User: The target is the radical SAM core domain of Bacillus subtilis biotin synthase.

Target sequence: FYGKKVKLNMIMNAKSGLCPENCGYCSQSAISKAPIESYRMVNKETLLEGAKRAHDLNIGTYCIVASGRGPSNREVDQVVDAVQEIKETYGLKICACLGLLKPEQAKRLKDAGVDRYNHNLNTSQRNHSNITTSHTYDDRVNTVEIAKESGLSPCSGAIIGMKETKQDVIDIAKSLKALDADSIPVNFLHAIDGTPLEGVNELNPLYCLKVLALFRFINPSKEIRISGGR

The 81-residue starting minibinder: EEEFTDEEYREAWEILDQVDPDQVPPPGRRGVRRFRSDSGDFTIEITITTSSDDDDDHRIILRVRIVRGGRSVEFVFSARR

Predicted complex (target, then binder):
């Protein structure tokens, strides 16, 4: 019966709005014209305040998320220092999502007590070049493998609603199976008024269910989570 | 568990795609359809139920049962209509 209550997650946005990946077709950064607050990595006290809130609310996993291509070693230092104290004080499960990792960074996160690392593939290998030119699909795969090899529980997933074909949906799910991710978050995009994607069909509930069913068919024993609220 | 080919995954998608919004049953009703893969190696049974909860808060429940080699697995999904 373990796991019924621990699927609740709390997200701490530890760094926001400073993504250097401004490719002409990068869906989330290029589409979001709404002002977002930009700030550098929050300090240890802020991370601990979030951990206390997660603890007080009986949250199972505290997720530390930072925008950007990947963490600097200084940013890893800050996360490691905070995680060590969080683990000593509260014993929360910790998930990190900091972007592309190097092997030494992954080991440091694991040694500090990070339990899970989230790094999504987002789309198929075929469709990846439509998202960004500053890193490759293989870079993202390599980060998931680095996390896994360091003993972190790999969490990798997809975004649906970015003009992928039916074959792309299959290819995404198969890639996640090949990575042996422990958890697969699936994000379903909402249509956005006045954006470059204005011609994209809105996702309806039945289509979303079909995608989830296919993901489950391909990954029968993995945790599949819905991100983005449907 | 068992490995499927790309063609088998495409068959599964095409089977799921046969579930049409017009085939969603009215609230309190259900529809059941069974499909066999072209290879005959697996069968997918799809059950769609529409919850008859509140007037304006209906849920679509998709139950997918996959049968291969005498084994079966079942998955249940739901979404607000």
């Amino acid at each position: 019966f373990y796991g019924k209550k621990v699927k609740l997650n709390m997200i701490m946005n530890a760094k926001s709005g400073l993504c250097p990946e401004n490719c002409g077709y990068c869906s989330q950064s290029a589409i979001s014209k709404a002002p977002i607050e930009s700030y550098r990595m929050v300090n240890k006290e802020t991370l601990l305040e979030g951990a206390k809130r997660a603890h007080d609310l009986n949250i199972g996993t505290y997720c530390i998320v930072a925008s950007g291509r990947g963490p600097s070693n200084r940013e890893v230092d800050q996360v490691v220092d905070a995680v060590q104290e969080i683990k000593e004080t509260y014993g929360l499960k910790i998930c990190a999502c900091l972007g592309l990792l190097k092997p030494e960074q992954a080991k440091r996160l694991k040694d500090a007590g990070v339990d899970r690392y989230n790094h999504n593939l987002n789309t198929s290998q075929r469709n990846h070049s439509n998202i960004t030119t500053s890193h490759t699909y293989d870079d993202r795969v390599n980060t998931v493998e680095i996390a896994k090899e360091s003993g972190l529980s790999p969490c990798s997933g997809a975004i649906i609603g970015m003009k992928e074909t039916k074959q792309d949906v299959i290819d995404i799910a198969k890639s996640l199976k090949a990575l042996d991710a422990d958890s697969i978050p699936v994000n379903f995009l909402h249509a956005i008024d006045g954006t470059p994607l204005e011609g994209v069909n809105e996702l309806n509930p039945l289509y979303c269910l079909k995608v989830l069913a296919l993901f489950r068919f391909i990954n029968p024993s993995k945790e599949i989570r819905i991100s983005g609220g449907r | 568990e068992e490995e499927f080919t790309d063609e088998e995954y495409r068959e599964a998608w095409e089977i799921l795609d046969q579930v049409d919004p017009d085939q969603v049953p009215p609230p309190g009703r259900r529809g059941v359809r069974r499909f066999r893969s072209d290879s005959g190696d697996f069968t997918i049974e799809i059950t769609i139920t529409t919850s008859s909860d509140d007037d304006d808060d209906h849920r679509i429940i998709l139950r997918v049962r996959i049968v291969r080699g005498g084994r079966s697995v079942e998955f249940v999904f739901s979404a607000r209509r």

What is the site like?

Reply: It is mostly helical. The target's P205, L206, L209, L212, A213, L214 and F217 form a hydrophobic surface, bordered by K166, K174, K210 and R216. The binder covers it with its first helix, nearby loops and strands 3 and 4. All structures and outcomes here are computer predictions, with no binding measurements behind them.

User: Each swap changes the binder, and each design is compared with the template, the best so far. What does I66V do? I66, on strand 3, rests against the target's F217.

Reply: Predicted binding is essentially unchanged, so the template stays. Valine still reaches F217, suggesting that isoleucine's extra carbon is dispensable.

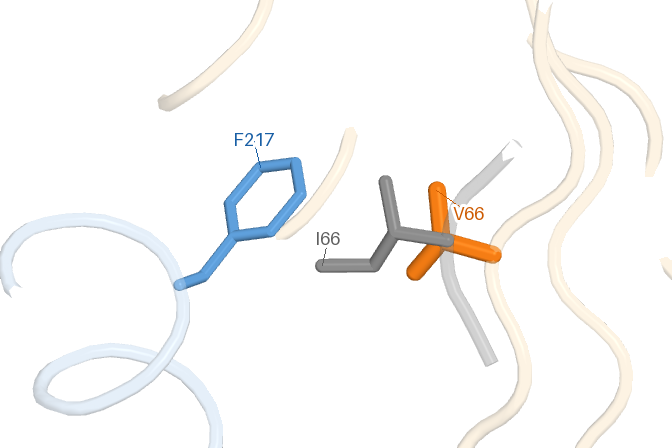
I66V beside the target's F217, with the old side chain gray, the new one orange and target residues blue. The close-ups each come from a single predicted structure, whose polar contacts are dashed; a bond that most other predictions lack is treated as absent in the text.

User: And Y9R with S78G? Y9, on helix 1, lies against the target's I170, K174, F217 and I218, while S78, on strand 4, grazes its L209.

Reply: This design is a poorer predicted binder, with no reliable placement on the target. Arginine may suit that partly hydrophobic, lysine-edged patch badly, or glycine may loosen the strand.

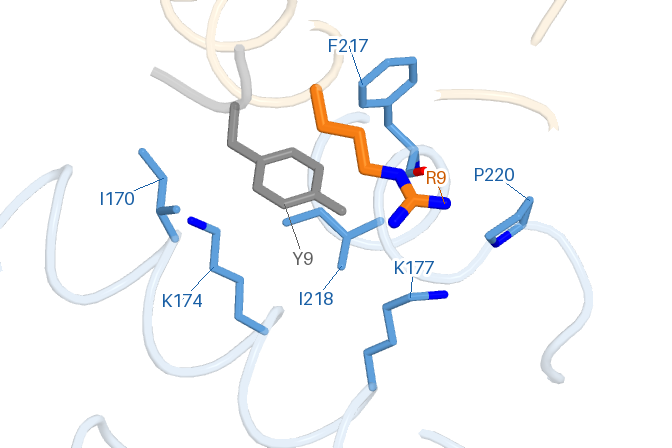
Y9R among the target's I170, K174, F217 and I218.

User: A79, on strand 4, touches the target's P205 and L209. What about A79I?

Reply: It is expected to be a stronger binder and becomes the template. Isoleucine keeps those contacts and adds the target's F188, C208 and R230, probably filling space that alanine leaves empty. The binder's L16 also gains contact with the target's K210.

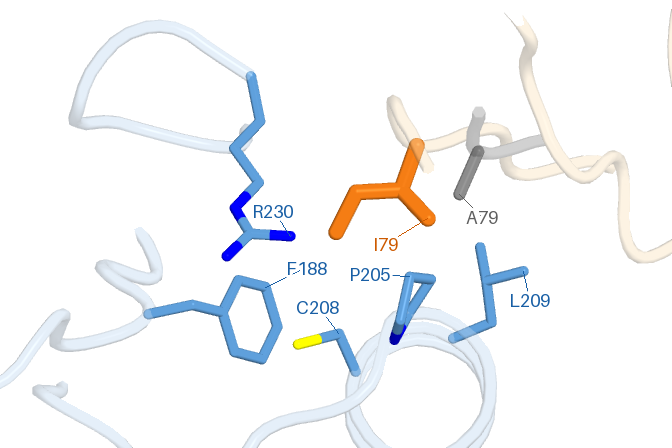
A79I with the target's F188, P205, C208, L209 and R230.

User: Next is Y9K with R80H. Y9 now contacts the target's K174, F217 and I218 and hydrogen-bonds to its K177. R80, on strand 4, brushes the target's P205 and R230.

Reply: The pair gives a much poorer predicted binder, whose position is uncertain. Losing the ring and putting a positive charge near target lysines could explain it, though R80H may contribute.

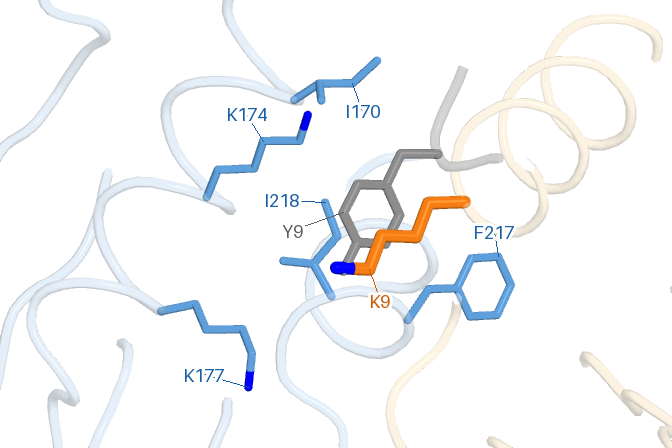
Y9K near the target's K174, K177, F217 and I218.

User: What about V64I, where strand 3 only just reaches the target's A213?

Reply: Expect a weaker binder. No dependable pose emerges, so crowding by the larger side chain is only a guess.

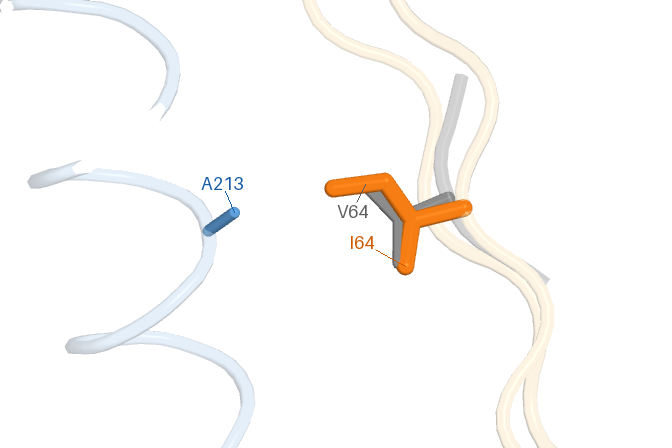
V64I beside the target's A213.

User: The binder's R29 sits in a loop with no lasting target contact. How does R29Q fare?

Reply: It is a poorer predicted binder that cannot be placed with confidence. The contacts offer no explanation.

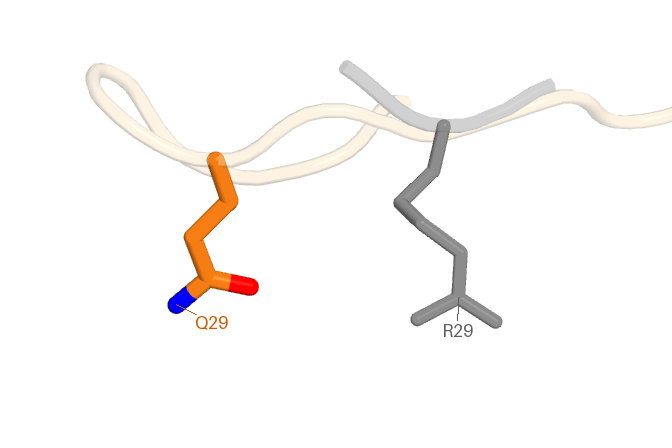
R29Q laid onto the template's pose, with no target residue close enough to draw.

User: And E8W? E8, on helix 1, skims the target's F217.

Reply: The result is expected to be a weaker binder. Tryptophan does lie against F217, as does the binder's V64, but the binder's F4 and Y9 lose that contact, and Y9 loses its hydrogen bond to the target's K177. Despite some gains elsewhere, the big ring seems to displace useful neighbors.

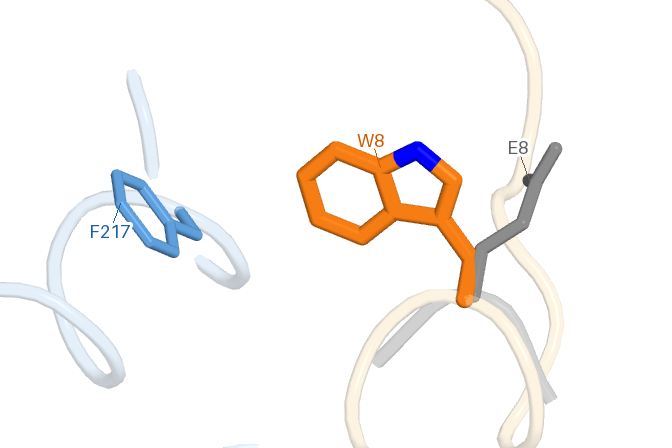
E8W against the target's F217.

User: What about F42M with F75E? F42, in a loop, touches the target's F217, and F75, on strand 4, leans on its R216.

Reply: Predicted binding is about level, and the template stays. Methionine makes no consistent target contact, while glutamate stays against R216 and forms a salt bridge with it. With contacts also shifting elsewhere, gains and losses may cancel.

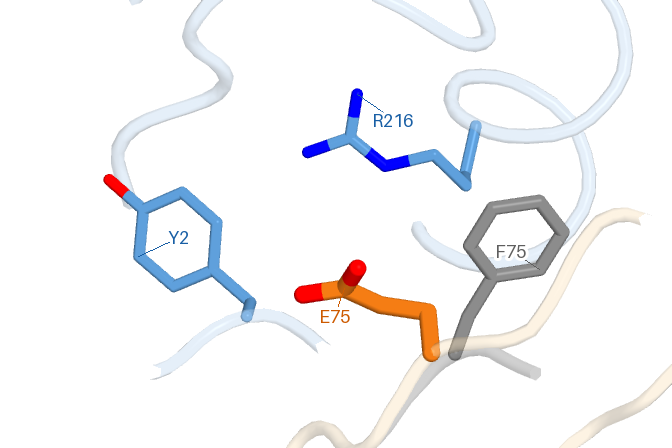
F75E with the target's Y2 and R216.

User: R59, on strand 3, makes glancing contact with the target's R230. What does R59Q do?

Reply: It makes a far poorer predicted binder, without a trustworthy pose. So slight a contact does not account for that.

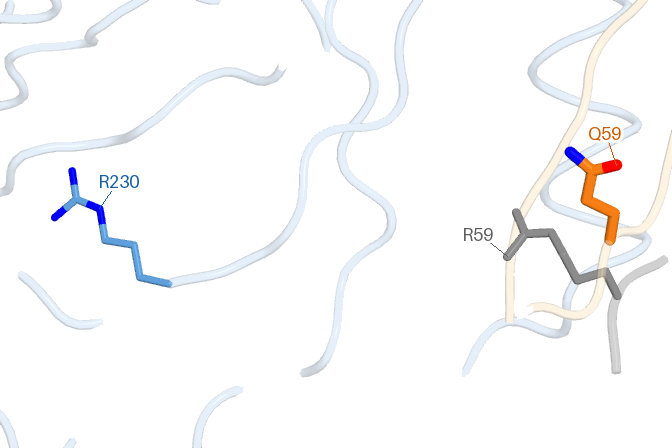
R59Q near the target's R230.

User: How about I66E, again at the isoleucine resting on the target's F217?

Reply: This is expected to be a much weaker binder, and its placement is unresolved. Since valine is tolerated, the position probably needs a nonpolar group, and burying a charge against F217 would be costly.

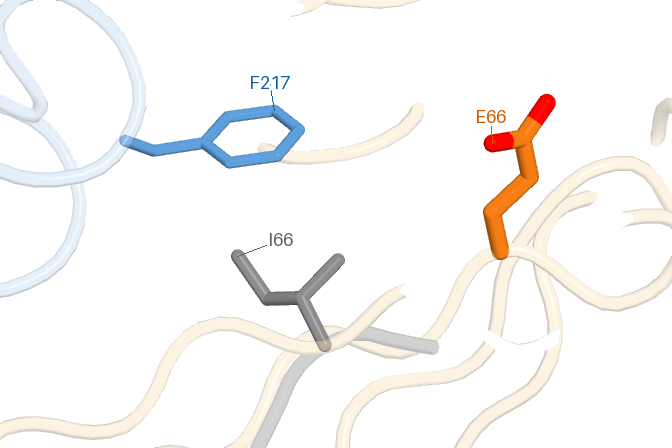
I66E laid onto the template's pose beside the target's F217.

User: Now two loop swaps, F4Y and V19Q. F4 touches the target's F217. V19 touches its L206 and has a backbone hydrogen bond to its K210.

Reply: Together they make a far better predicted binder, which becomes the template. Tyrosine stays on F217. Glutamine keeps the hydrogen bond and lies along K210 instead of L206. The binder's D17 gains a backbone hydrogen bond to K210, and its W13 meets the target's V169. A closer fit around K210 may help, but neither swap can be credited alone.

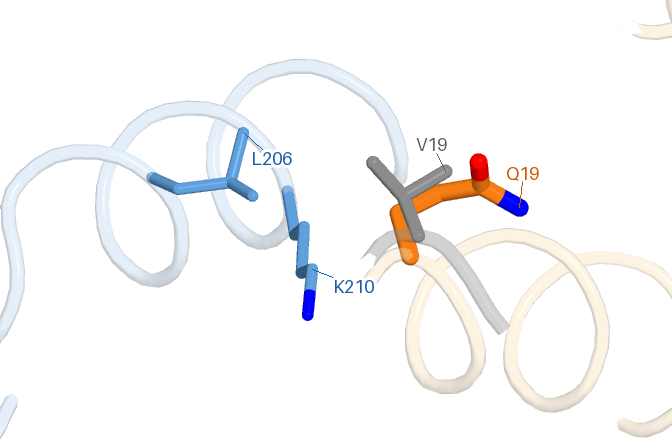
V19Q with the target's L206 and K210.

User: What about F77L with I79Y, on strand 4? F77 covers the target's L212, A213 and R216, and I79 meets its P205, C208, L209 and I226.

Reply: A much weaker binder is expected, and no convincing pose appears. Leucine may cover too little surface, tyrosine may be too bulky, or both.

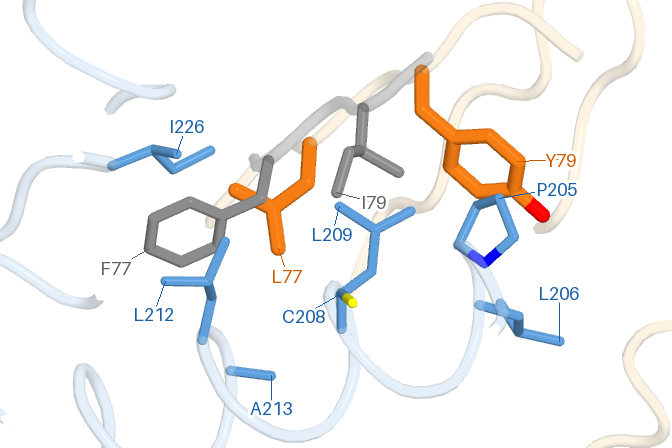
F77L and I79Y among the target's P205, C208, L209, L212, A213 and I226.

User: I60, on strand 3, sits against the target's L209. And I60L?

Reply: That is a better predicted binder and the new template. Leucine keeps L209 and also reaches the target's P205 and L206. It branches farther from the backbone, which apparently fits this hydrophobic patch more closely.

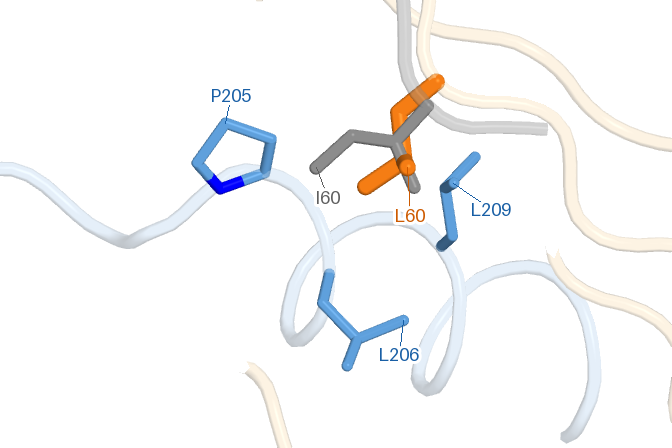
I60L with the target's P205, L206 and L209.

User: Next, E11V with D17E, on helix 1. E11 has no regular target partner. D17 lies against the target's K166, forms a salt bridge with it and has a backbone hydrogen bond to its K210.

Reply: This design is a far poorer predicted binder, with no well-defined pose. The longer acid might fit badly between the lysines, or valine might destabilize the helix.

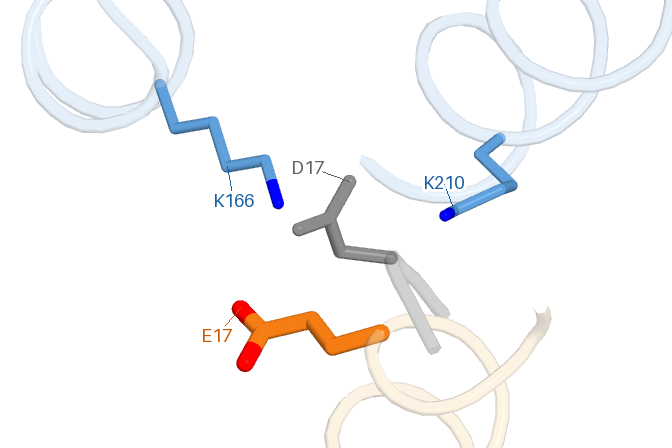
D17E with the target's K166 and K210.

User: And L62I with F77A? L62, on strand 3, contacts the target's L209, while F77 spans its L212, A213, R216 and I224.

Reply: It is expected to be a far weaker binder. Isoleucine keeps L209, but alanine loses all of the ring's contacts and only grazes L209. The binder's F75 picks up L212, while its I79 loses the target's I226. The missing ring is the likelier cause, though it is not isolated.

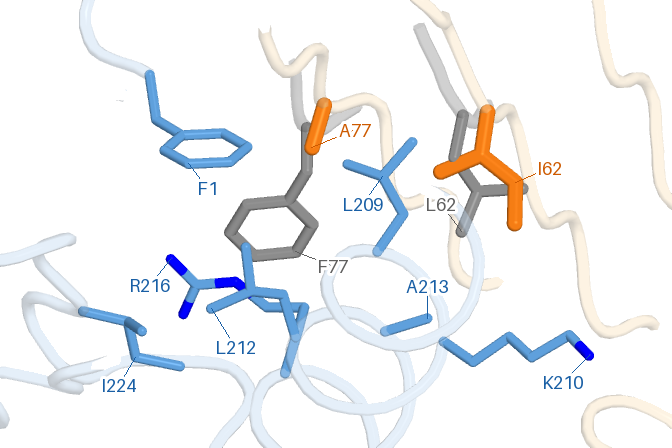
F77A and L62I near the target's L209, L212, A213, R216 and I224.

User: D6, on helix 1, forms a salt bridge with the target's K174. What does D6K do?

Reply: It yields a much poorer predicted binder, with uncertain placement. Reversing the charge probably turns attraction to K174 into repulsion.

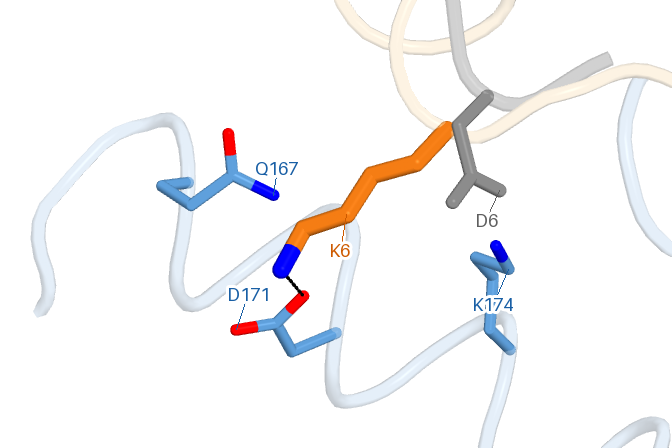
D6K near the target's Q167, D171 and K174.

User: What about D17E alone, at the aspartate that engages the target's K166 and K210?

Reply: Here too a much weaker binder is expected, so this swap does harm without E11V. Glutamate keeps the salt bridge and backbone hydrogen bond but no longer nestles against K166, and the binder's L16 gains a backbone hydrogen bond to K210. Length seems to matter as well as charge, though these small shifts hardly explain so large a drop.

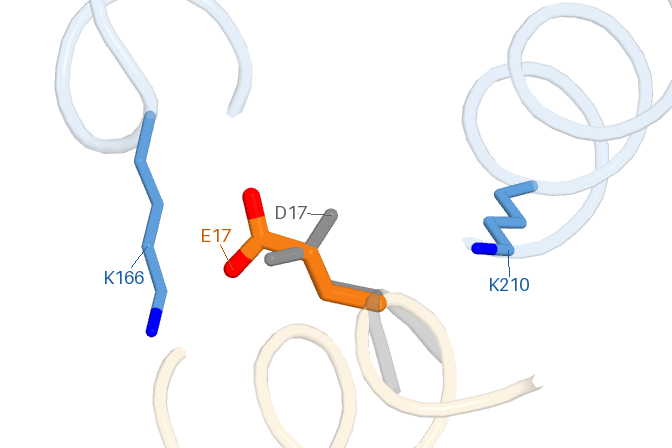
D17E with the target's K166 and K210.

User: And T43I on strand 2 with R65N on strand 3? Neither original residue holds a target contact.

Reply: The design is a poorer predicted binder. Neither new residue engages the target, and the binder's Q19 stops lying along the target's K210. Any effect is presumably indirect.

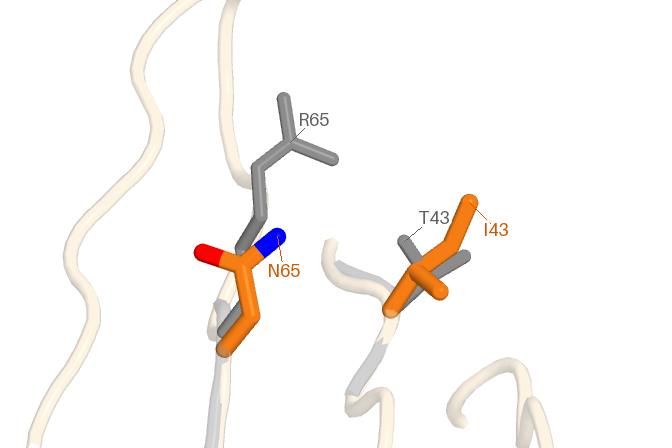
T43I and R65N, with no target residue close enough to draw.

User: Which design is best overall?

Reply: The template carrying F4Y, V19Q, I60L and A79I. It is a far better predicted binder than the start, and its interface is modelled with confidence.

Final sequence: EEEYTDEEYREAWEILDQQDPDQVPPPGRRGVRRFRSDSGDFTIEITITTSSDDDDDHRLILRVRIVRGGRSVEFVFSIRR

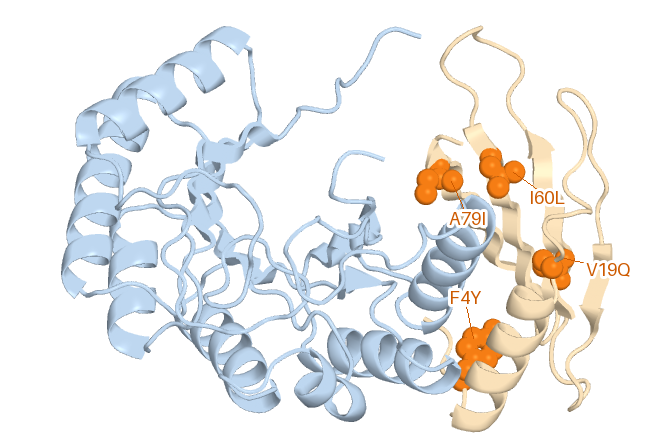
The final complex, with the target pale blue, the binder pale orange and side chains that differ from the start as orange spheres.

User: What does this target want from a binder?

Reply: The predictions favor a closely fitted hydrophobic center with acids at its edge. On the strands, that means L60 and I79 around the target's P205 and L209, L62 also on L209, the ring of F77 over the target's L212 and A213, and isoleucine or valine at 66 against its F217. Position 75 appears to accept a ring or an acid beside the target's R216.

On helix 1, the binder's Y9, W13 and L16 cover the surface from the target's I170 to its L214 and F217, while the short acids D6 and D17 pair with the target's K174 and K166. In the loops, Y4 and Q19 are favored as a pair, against the target's F217 and K210.

The predictions argue against a positive charge at binder position 6 and probably 9, an acid at 66, a longer acid at 17, extra bulk at 8 or 64, and probably a smaller side chain at 77. They also warn against treating the binder's R29 and R59 as free to change, although both make little or no contact with the target.